Editing an antibody against a Corynebacterium DUF3562 protein

The target is a DUF3562 domain-containing protein from Corynebacterium: MANNIDFSIIREHALRNIREDLLTEYAGKYDALEINDAFDAVLRAHKNSAVVEDFVPVLVEAEMRDRLREGDLFPAPAAA

The starting antibody Fv, numbered sequentially along each chain, is: VH: QITLKESGPTLVKPTQTLTLTCTVSGFSVSDVHVHWIRQPPGKALEWLGVILWDDDKRYNAAFMSRLTITKDNSKNQVVLTMNNMDPVDTATYYCARGWLSLGYFGYWGQGTLVTVSS VL: DIQMTQSPSSLSASVGDRVTITCKASQDISKYLAWYQQKPGKAPKLLIYDASTRFTGVPDRFSGSGYGTDFTFTISSLQPEDIATYFCQQDYDATPTFGQGTKLEIK

The two are predicted to dock like this:
Amino acid sequence: MANNIDFSIIREHALRNIREDLLTEYAGKYDALEINDAFDAVLRAHKNSAVVEDFVPVLVEAEMRDRLREGDLFPAPAAA
Amino acid sequence: QITLKESGPTLVKPTQTLTLTCTVSGFSVSDVHVHWIRQPPGKALEWLGVILWDDDKRYNAAFMSRLTITKDNSKNQVVLTMNNMDPVDTATYYCARGWLSLGYFGYWGQGTLVTVSS
Amino acid sequence: DIQMTQSPSSLSASVGDRVTITCKASQDISKYLAWYQQKPGKAPKLLIYDASTRFTGVPDRFSGSGYGTDFTFTISSLQPEDIATYFCQQDYDATPTFGQGTKLEIK
Repeated sequence: MANNIDFSIIREHALRNIREDLLTEYAGKYDALEINDAFDAVLRAHKNSAVVEDFVPVLVEAEMRDRLREGDLFPAPAAA
Repeated sequence: QITLKESGPTLVKPTQTLTLTCTVSGFSVSDVHVHWIRQPPGKALEWLGVILWDDDKRYNAAFMSRLTITKDNSKNQVVLTMNNMDPVDTATYYCARGWLSLGYFGYWGQGTLVTVSS
Repeated sequence: DIQMTQSPSSLSASVGDRVTITCKASQDISKYLAWYQQKPGKAPKLLIYDASTRFTGVPDRFSGSGYGTDFTFTISSLQPEDIATYFCQQDYDATPTFGQGTKLEIK
């Protein structure tokens, strides 16, 4: 997309920046593939449930940081 | 262990339809985007298209009139169909996996050479 | 489509040399560029993504830099196993495109 005003592009860039920040911050604690795979699982879950897509990056970052802090990148699905 | 493997015919006649199958293991095709990329002998890689985790599809405009990508979640397979093959379509065809918000290819199949000739 | 132009098209260097390859995009692509290594008869292998981030398992001698249109890939001390063709790839727009490659040979 050449047009940077598109809000879907802004959301994609935010997600890419969050992913890069997490990979940098947690380098040496987790394998990059594990972080990337967990990120995709979290992103899929929030895209499926999102009422407002603009909040998806914030929600993804929050959940990823919880998982990384707790040392459990691939937890069992949460009870509803 | 994550793997992708292309299978299908290695020789196709002009005007025929090519069908290639990418069989994956170590992940579900419902969780990732799966891409098709080809490389003509001695030339640059060409991205053909992608089937997304949620079954949406995107094609390179140069090929979209004759290209279809489908998947079968139960077999963990992605299928490329390319109509009206021509000798210029001779290439090694790869399936590859990226990530949902990163369009880079960390995992590739071994590739299969498809020759289009009479 | 965004054109990716690599230079040089080929180069020959000795073990231990510093090797530099460049990639130029036909428009601003921010940091959204990857570098791949491809050995004969094999699929490409991702080395660097987002201009400068090394992929998992990639040796420290491989690095990348750049932003906008001009990108550089460097091998700090060439090893015999680094004989390959190296490609850049942009991920800025919906159609990924690749450079033509730089063939690296060792003298």

Every structure and outcome here comes from comparing computed models of the interface, and none has been measured.

The first variant changes light-chain aspartate 93 to phenylalanine, and predicted affinity is about the same. The aspartate only grazes the target's Met1, whereas the ring lies against its Ile9, Glu12 and His13. The added contact brings no clear benefit, so the aspartate stays.

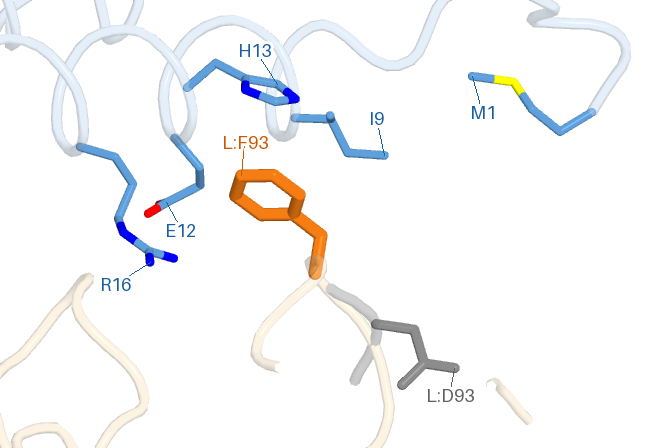
Light-chain aspartate 93 to phenylalanine, with the old side chain in gray, the new one in orange, and target residues including Ile9, Glu12 and His13 in blue. Each close-up shows one of several predicted models, with close polar atoms joined by dashes; the text goes by what most predictions agree on, which may be fewer bonds.

Heavy-chain aspartate 31 to tryptophan, heavy-chain serine 101 to glutamine and light-chain tyrosine 92 to serine together leave predicted binding essentially unchanged. Heavy-chain Trp31 still rests on the target's Arg44 but cannot form the aspartate's salt bridge. Heavy-chain Gln101 trades a hydrogen bond to target Arg19 for bonds to Glu12 and Arg16, and packs against Leu15, Arg19 and Leu43. Neither residue at light-chain position 92 makes lasting contact. Gains and losses may cancel, and no edit is kept.

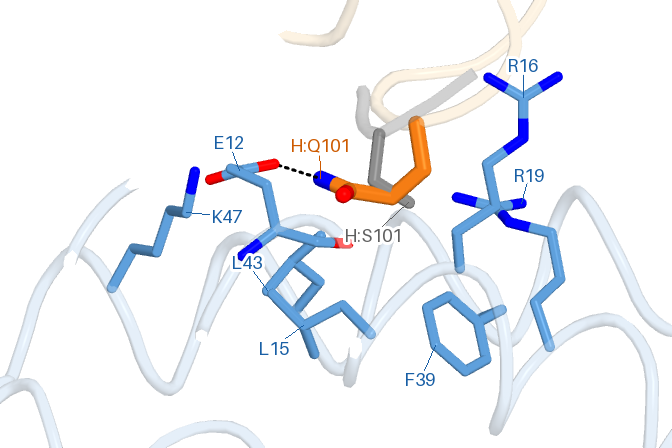
Heavy-chain serine 101 to glutamine, among target Glu12, Leu15, Arg16, Arg19 and Leu43.

Pairing heavy-chain serine 101 to tryptophan with light-chain threonine 56 to valine is predicted to diminish binding. The serine hydrogen-bonds to target Arg19, and the threonine touches target Leu33. The variant cannot be placed reliably on the target, so crowding by the tryptophan is only a guess.

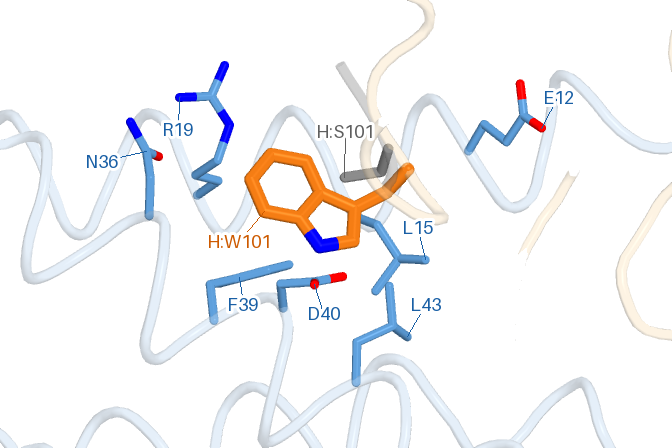
Heavy-chain serine 101 to tryptophan, with target Leu15, Arg19, Phe39 and Leu43.

With heavy-chain leucine 100 to asparagine and light-chain tyrosine 92 to aspartate, predicted affinity is lower. The leucine sits against the target's Asp40, Leu43 and Arg44, while the tyrosine has no consistent partner. Losing the leucine's nonpolar surface could be costly, but the new binding geometry is uncertain and the edits cannot be separated.

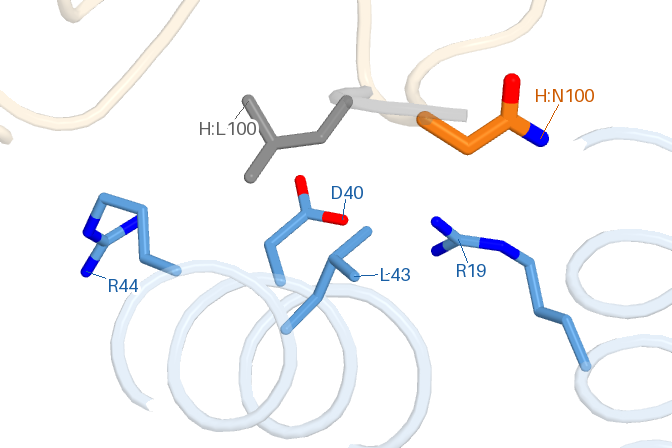
Heavy-chain leucine 100 to asparagine, overlaid on the earlier design's pose beside target Arg19, Asp40, Leu43 and Arg44.

Changing light-chain alanine 94 to histidine is predicted to boost binding. In this part of CDR-L3, alanine hardly reaches the target, but the larger histidine meets its Ile9. Backbone hydrogen bonds also form from heavy-chain Leu100 to target Arg19 and from light-chain Tyr92 to target His13. These gains apparently outweigh the losses, which include the salt bridge between heavy-chain Arg97 and target Asp37. This becomes the best design so far, and the base for further edits.

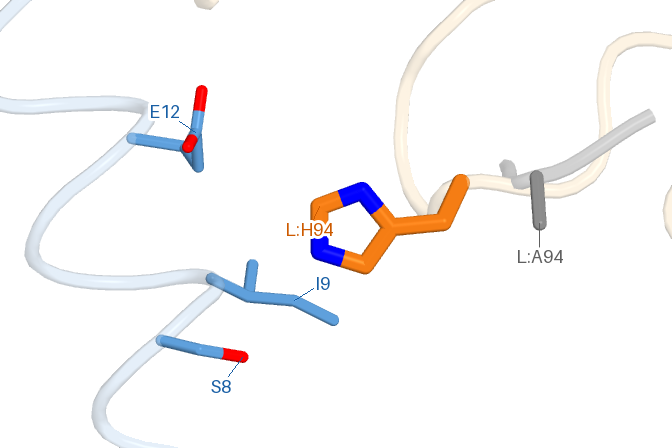
Light-chain alanine 94 to histidine, near target Ser8, Ile9 and Glu12.

Next come light-chain threonine 53 to arginine and threonine 56 to asparagine, both in CDR-L2. Predicted affinity is higher. Where threonine only brushes the target's Glu20, the long, positive arginine forms a salt bridge with it, lies along Leu23 and hydrogen-bonds to Thr24. Light-chain Lys31 gives up its links to target Asn17 and Glu20, and position 56 stays on target Leu33. The contacts suggest a role for the arginine, though it is not tested alone. Both edits carry forward.

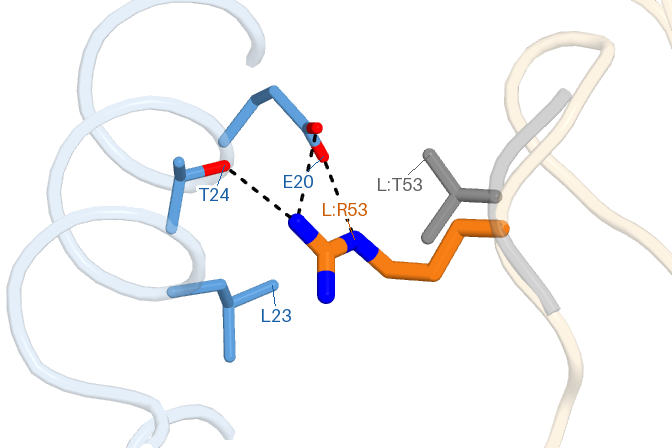
Light-chain threonine 53 to arginine, with target Glu20, Leu23 and Thr24.

Light-chain aspartate 93 to serine lowers predicted affinity relative to the best design so far. Both side chains merely skim the target's Ile9, so the contacts do not explain the drop.

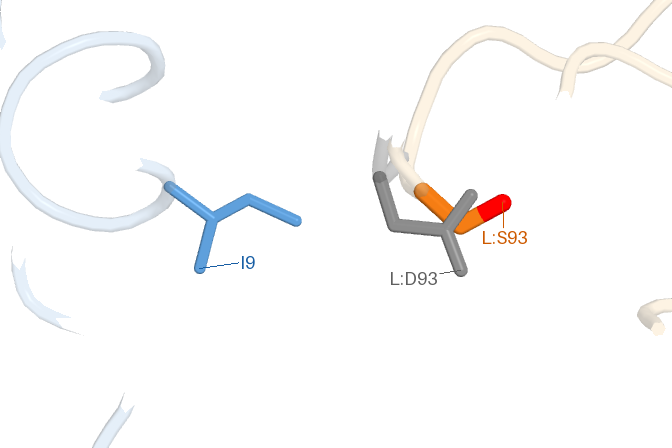
Light-chain aspartate 93 to serine, beside target Ile9.

A variant combining heavy-chain serine 101 to threonine with light-chain arginine 53 to glutamate and asparagine 56 to serine is predicted to diminish binding. The threonine keeps the serine's hydrogen bonds and adds contact with target Glu12, while light-chain Ser56 lets go of target Leu33. Light-chain Glu53 puts a negative charge beside target Glu20 in place of a salt bridge. Repulsion plausibly contributes, even though light-chain Lys31 regains its earlier partners.

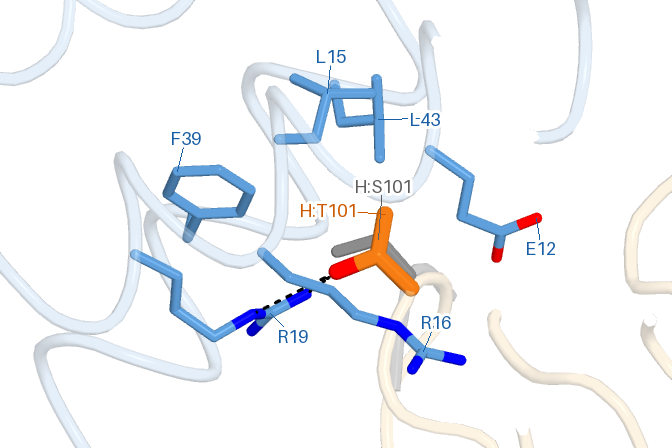
Heavy-chain serine 101 to threonine, among target Glu12, Leu15, Arg16 and Arg19.

Heavy-chain aspartate 31 to glutamate plus light-chain asparagine 56 to threonine makes little difference to predicted affinity. The glutamate loses the salt bridge to target Arg44 but retains the packing and backbone hydrogen bond, which suggests that the bridge is dispensable. Threonine touches target Leu33 just as asparagine does. Neither edit is adopted.

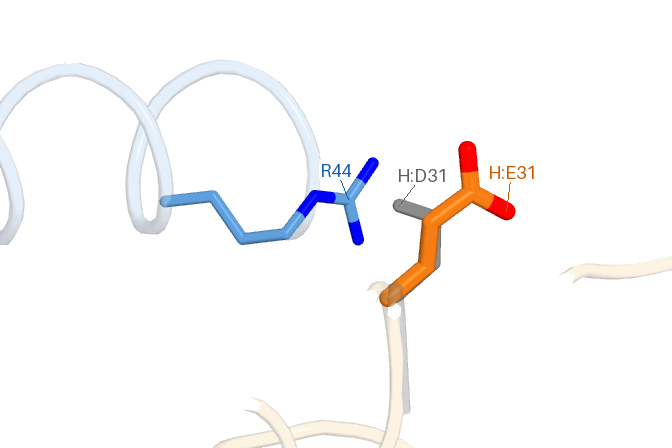
Heavy-chain aspartate 31 to glutamate, next to target Arg44.

Another variant joins heavy-chain leucine 102 to tryptophan and glycine 103 to proline with light-chain asparagine 56 to threonine. Predicted affinity is much higher. In CDR-H3, the leucine spans the target's Arg16 and Arg19, with little help from the glycine. Now tryptophan covers Arg19 and proline covers Arg16, while heavy-chain Ser101 shifts its hydrogen bonding from those arginines to target Glu12.

An aromatic ring suits arginine's flat, charged end, and proline may stiffen the loop. The threonine, still on target Leu33, also appears in the preceding neutral variant, so the heavy-chain pair is the likelier source of the gain. All three edits enter the best design so far.

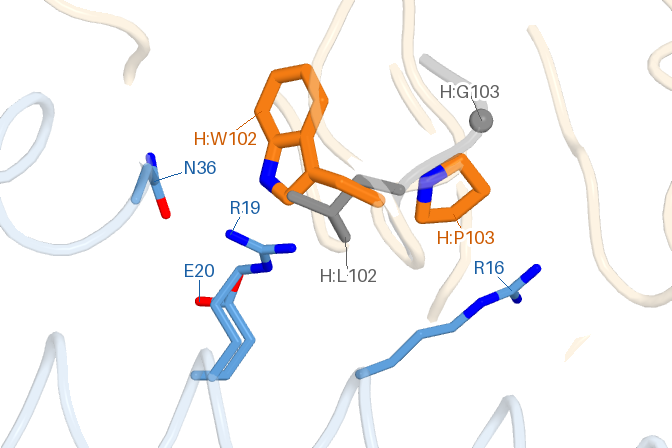
Heavy-chain leucine 102 to tryptophan and glycine 103 to proline, with target Arg16, Arg19, Glu20 and Asn36.

Heavy-chain proline 103 to lysine is predicted to diminish binding sharply. Lysine gains a salt bridge to the target's Glu12, but gives up the packing on its Arg16 and brings a positive charge close to that arginine. The new ion pair seems a poor substitute for proline's fit and rigidity.

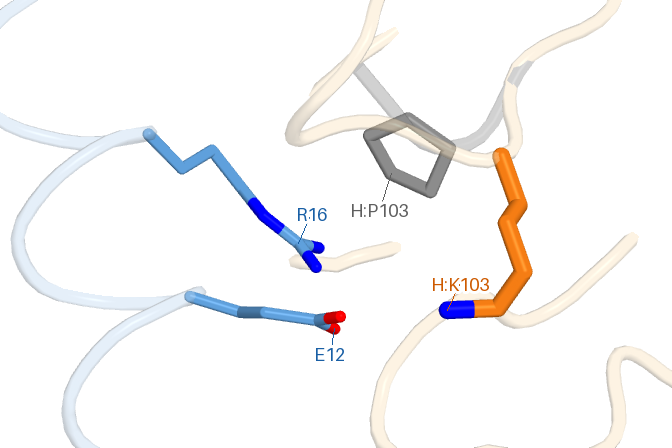
Heavy-chain proline 103 to lysine, near target Glu12 and Arg16.

After the edit of light-chain aspartate 50 to arginine, predicted affinity is far lower. The aspartate sits near the target's like-charged Glu20, and arginine forms salt bridges with both Glu20 and Asp21, which looks attractive in isolation. However, light-chain Arg53 loses its own bridge to target Glu20, and heavy-chain Trp99 loses its hydrogen bond to target Asp37. The neighboring light-chain arginines may be competing for one partner.

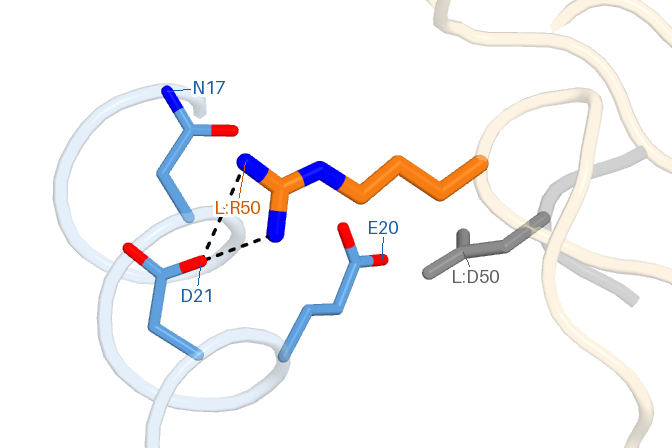
Light-chain aspartate 50 to arginine, with target Asn17, Glu20 and Asp21.

Changing light-chain tyrosine 32 to glutamate causes a large fall in predicted affinity. This CDR-L1 tyrosine lies against the target's His13 and Arg16 and hydrogen-bonds to Asn17. Glutamate makes a salt bridge with target Arg16, but abandons the other partners and approaches the negative Glu20. This patch of mixed charge appears to suit a neutral aromatic ring better.

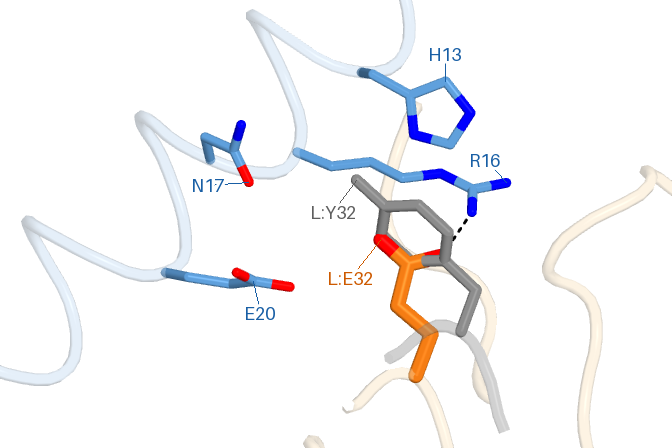
Light-chain tyrosine 32 to glutamate, among target His13, Arg16, Asn17 and Glu20.

Light-chain aspartate 50 to asparagine and threonine 56 to methionine are together predicted to diminish binding. Asparagine replaces the like-charge pairing at target Glu20 with a hydrogen bond, and methionine maintains contact with target Leu33. Nothing in these contacts accounts for the loss.

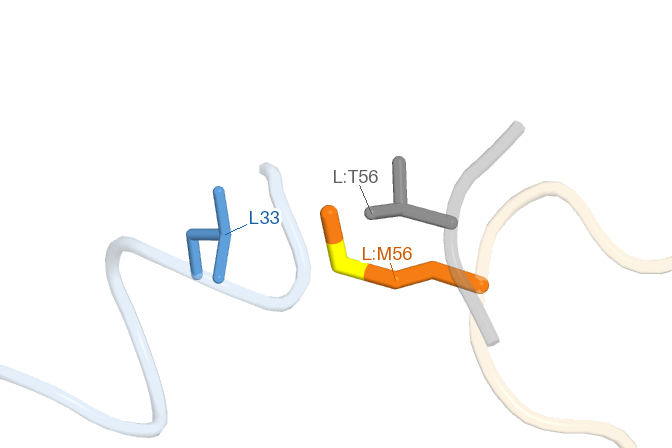
Light-chain threonine 56 to methionine, beside target Leu33.

For heavy-chain leucine 100 to valine with serine 101 to methionine, predicted affinity is lower. Valine preserves the leucine's contacts, including those with target Asp40 and Leu43. Methionine exchanges the serine's hydrogen bond to target Glu12 for packing against Glu12, Leu15 and Leu43. Either the lost bond or the shorter reach of valine could be responsible.

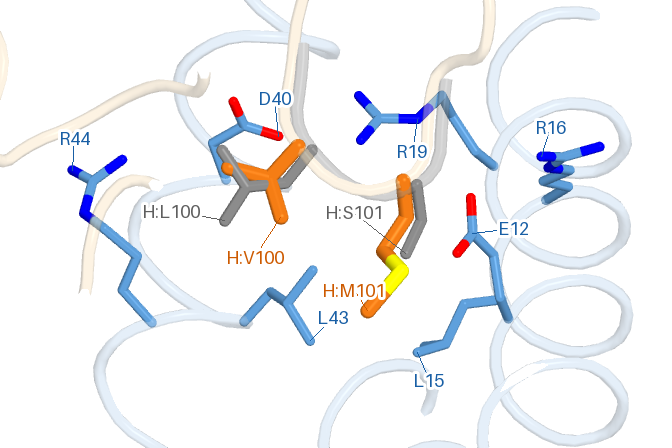
Heavy-chain leucine 100 to valine and serine 101 to methionine, with target Glu12, Leu15, Asp40 and Leu43.

Heavy-chain serine 101 to isoleucine, together with proline 103 to alanine, is predicted to diminish binding greatly. Isoleucine loses the hydrogen bond to target Glu12 but nestles into a broad patch that includes Leu15, Arg19 and Phe39. Alanine loses the proline's hold on target Arg16. The extra packing may fail to offset the missing proline, although either edit could contribute to the drop.

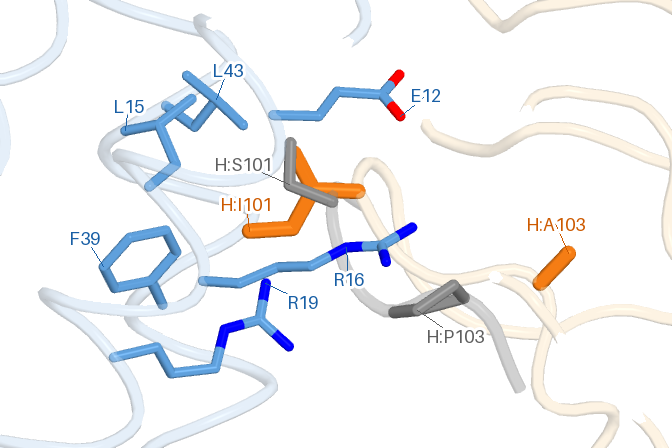
Heavy-chain serine 101 to isoleucine and proline 103 to alanine, with target Glu12, Leu15, Arg16, Arg19 and Phe39.

With heavy-chain serine 30 to alanine, heavy-chain proline 103 to lysine and light-chain tyrosine 92 to histidine, predicted affinity is much lower. Heavy-chain position 30 stays at the fringe of target Arg44. The histidine keeps the tyrosine's contacts with target His13 but loses its backbone hydrogen bond to Arg16. Lysine again swaps packing on target Arg16 for a salt bridge to Glu12, and its large cost alone suggests it could explain this result.

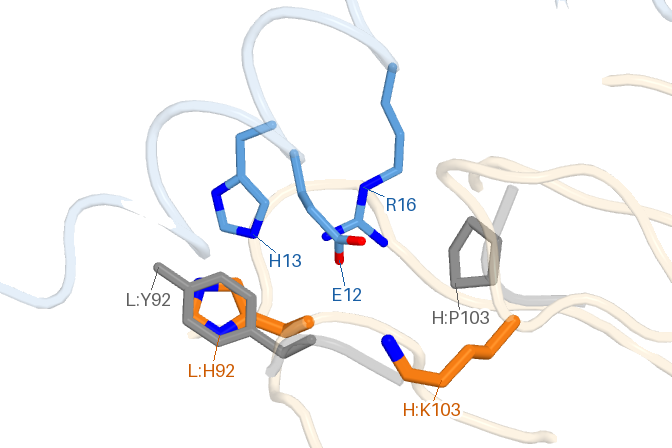
Light-chain tyrosine 92 to histidine and heavy-chain proline 103 to lysine, near target Glu12, His13 and Arg16.

The best design overall differs from the start by heavy-chain Trp102 and Pro103 and light-chain Arg53 and His94, with light-chain position 56 back at threonine. Its predicted affinity is far higher than that of the starting design, and its interface is modeled with confidence.

Its sequence is: VH: QITLKESGPTLVKPTQTLTLTCTVSGFSVSDVHVHWIRQPPGKALEWLGVILWDDDKRYNAAFMSRLTITKDNSKNQVVLTMNNMDPVDTATYYCARGWLSWPYFGYWGQGTLVTVSS VL: DIQMTQSPSSLSASVGDRVTITCKASQDISKYLAWYQQKPGKAPKLLIYDASRRFTGVPDRFSGSGYGTDFTFTISSLQPEDIATYFCQQDYDHTPTFGQGTKLEIK

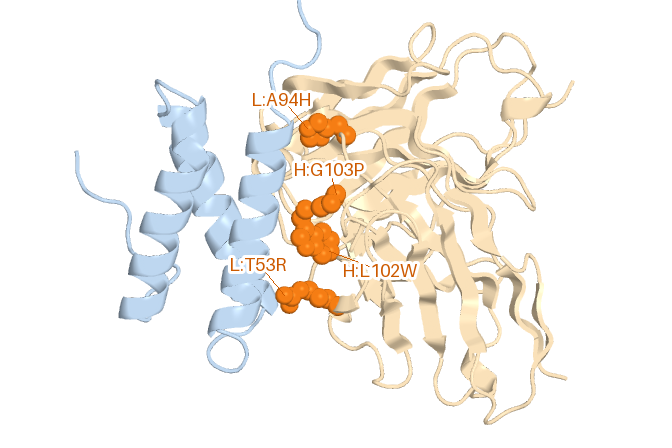
The whole final complex, with the target in pale blue, the antibody in pale orange and the side chains that differ from the start as orange spheres.

Against this target, the predictions favor covering the charged side chains of its helices with rings: heavy-chain Trp102 on target Arg19, heavy-chain Pro103 on target Arg16, and light-chain Tyr32 across target His13 and Arg16. They also favor a long, positive side chain at light-chain position 53 for target Glu20 and Thr24, and histidine at light-chain position 94, which ends up against target Glu12. Aromatic and nonpolar residues carry much of the remaining modeled interface, with heavy-chain Trp99, Leu100 and Trp53 lining the target from Leu33 to Asn48, although neither tryptophan is varied.

The predictions support keeping a polar residue at heavy-chain position 101, where bulky nonpolar replacements appear only in poorer variants, always alongside other edits. They also favor leaving light-chain Asp50 in place despite its like-charged neighbor. Above all, they argue against adding a salt bridge at the expense of a well-seated ring or an existing charge pair, and against assuming that more contact means higher predicted affinity.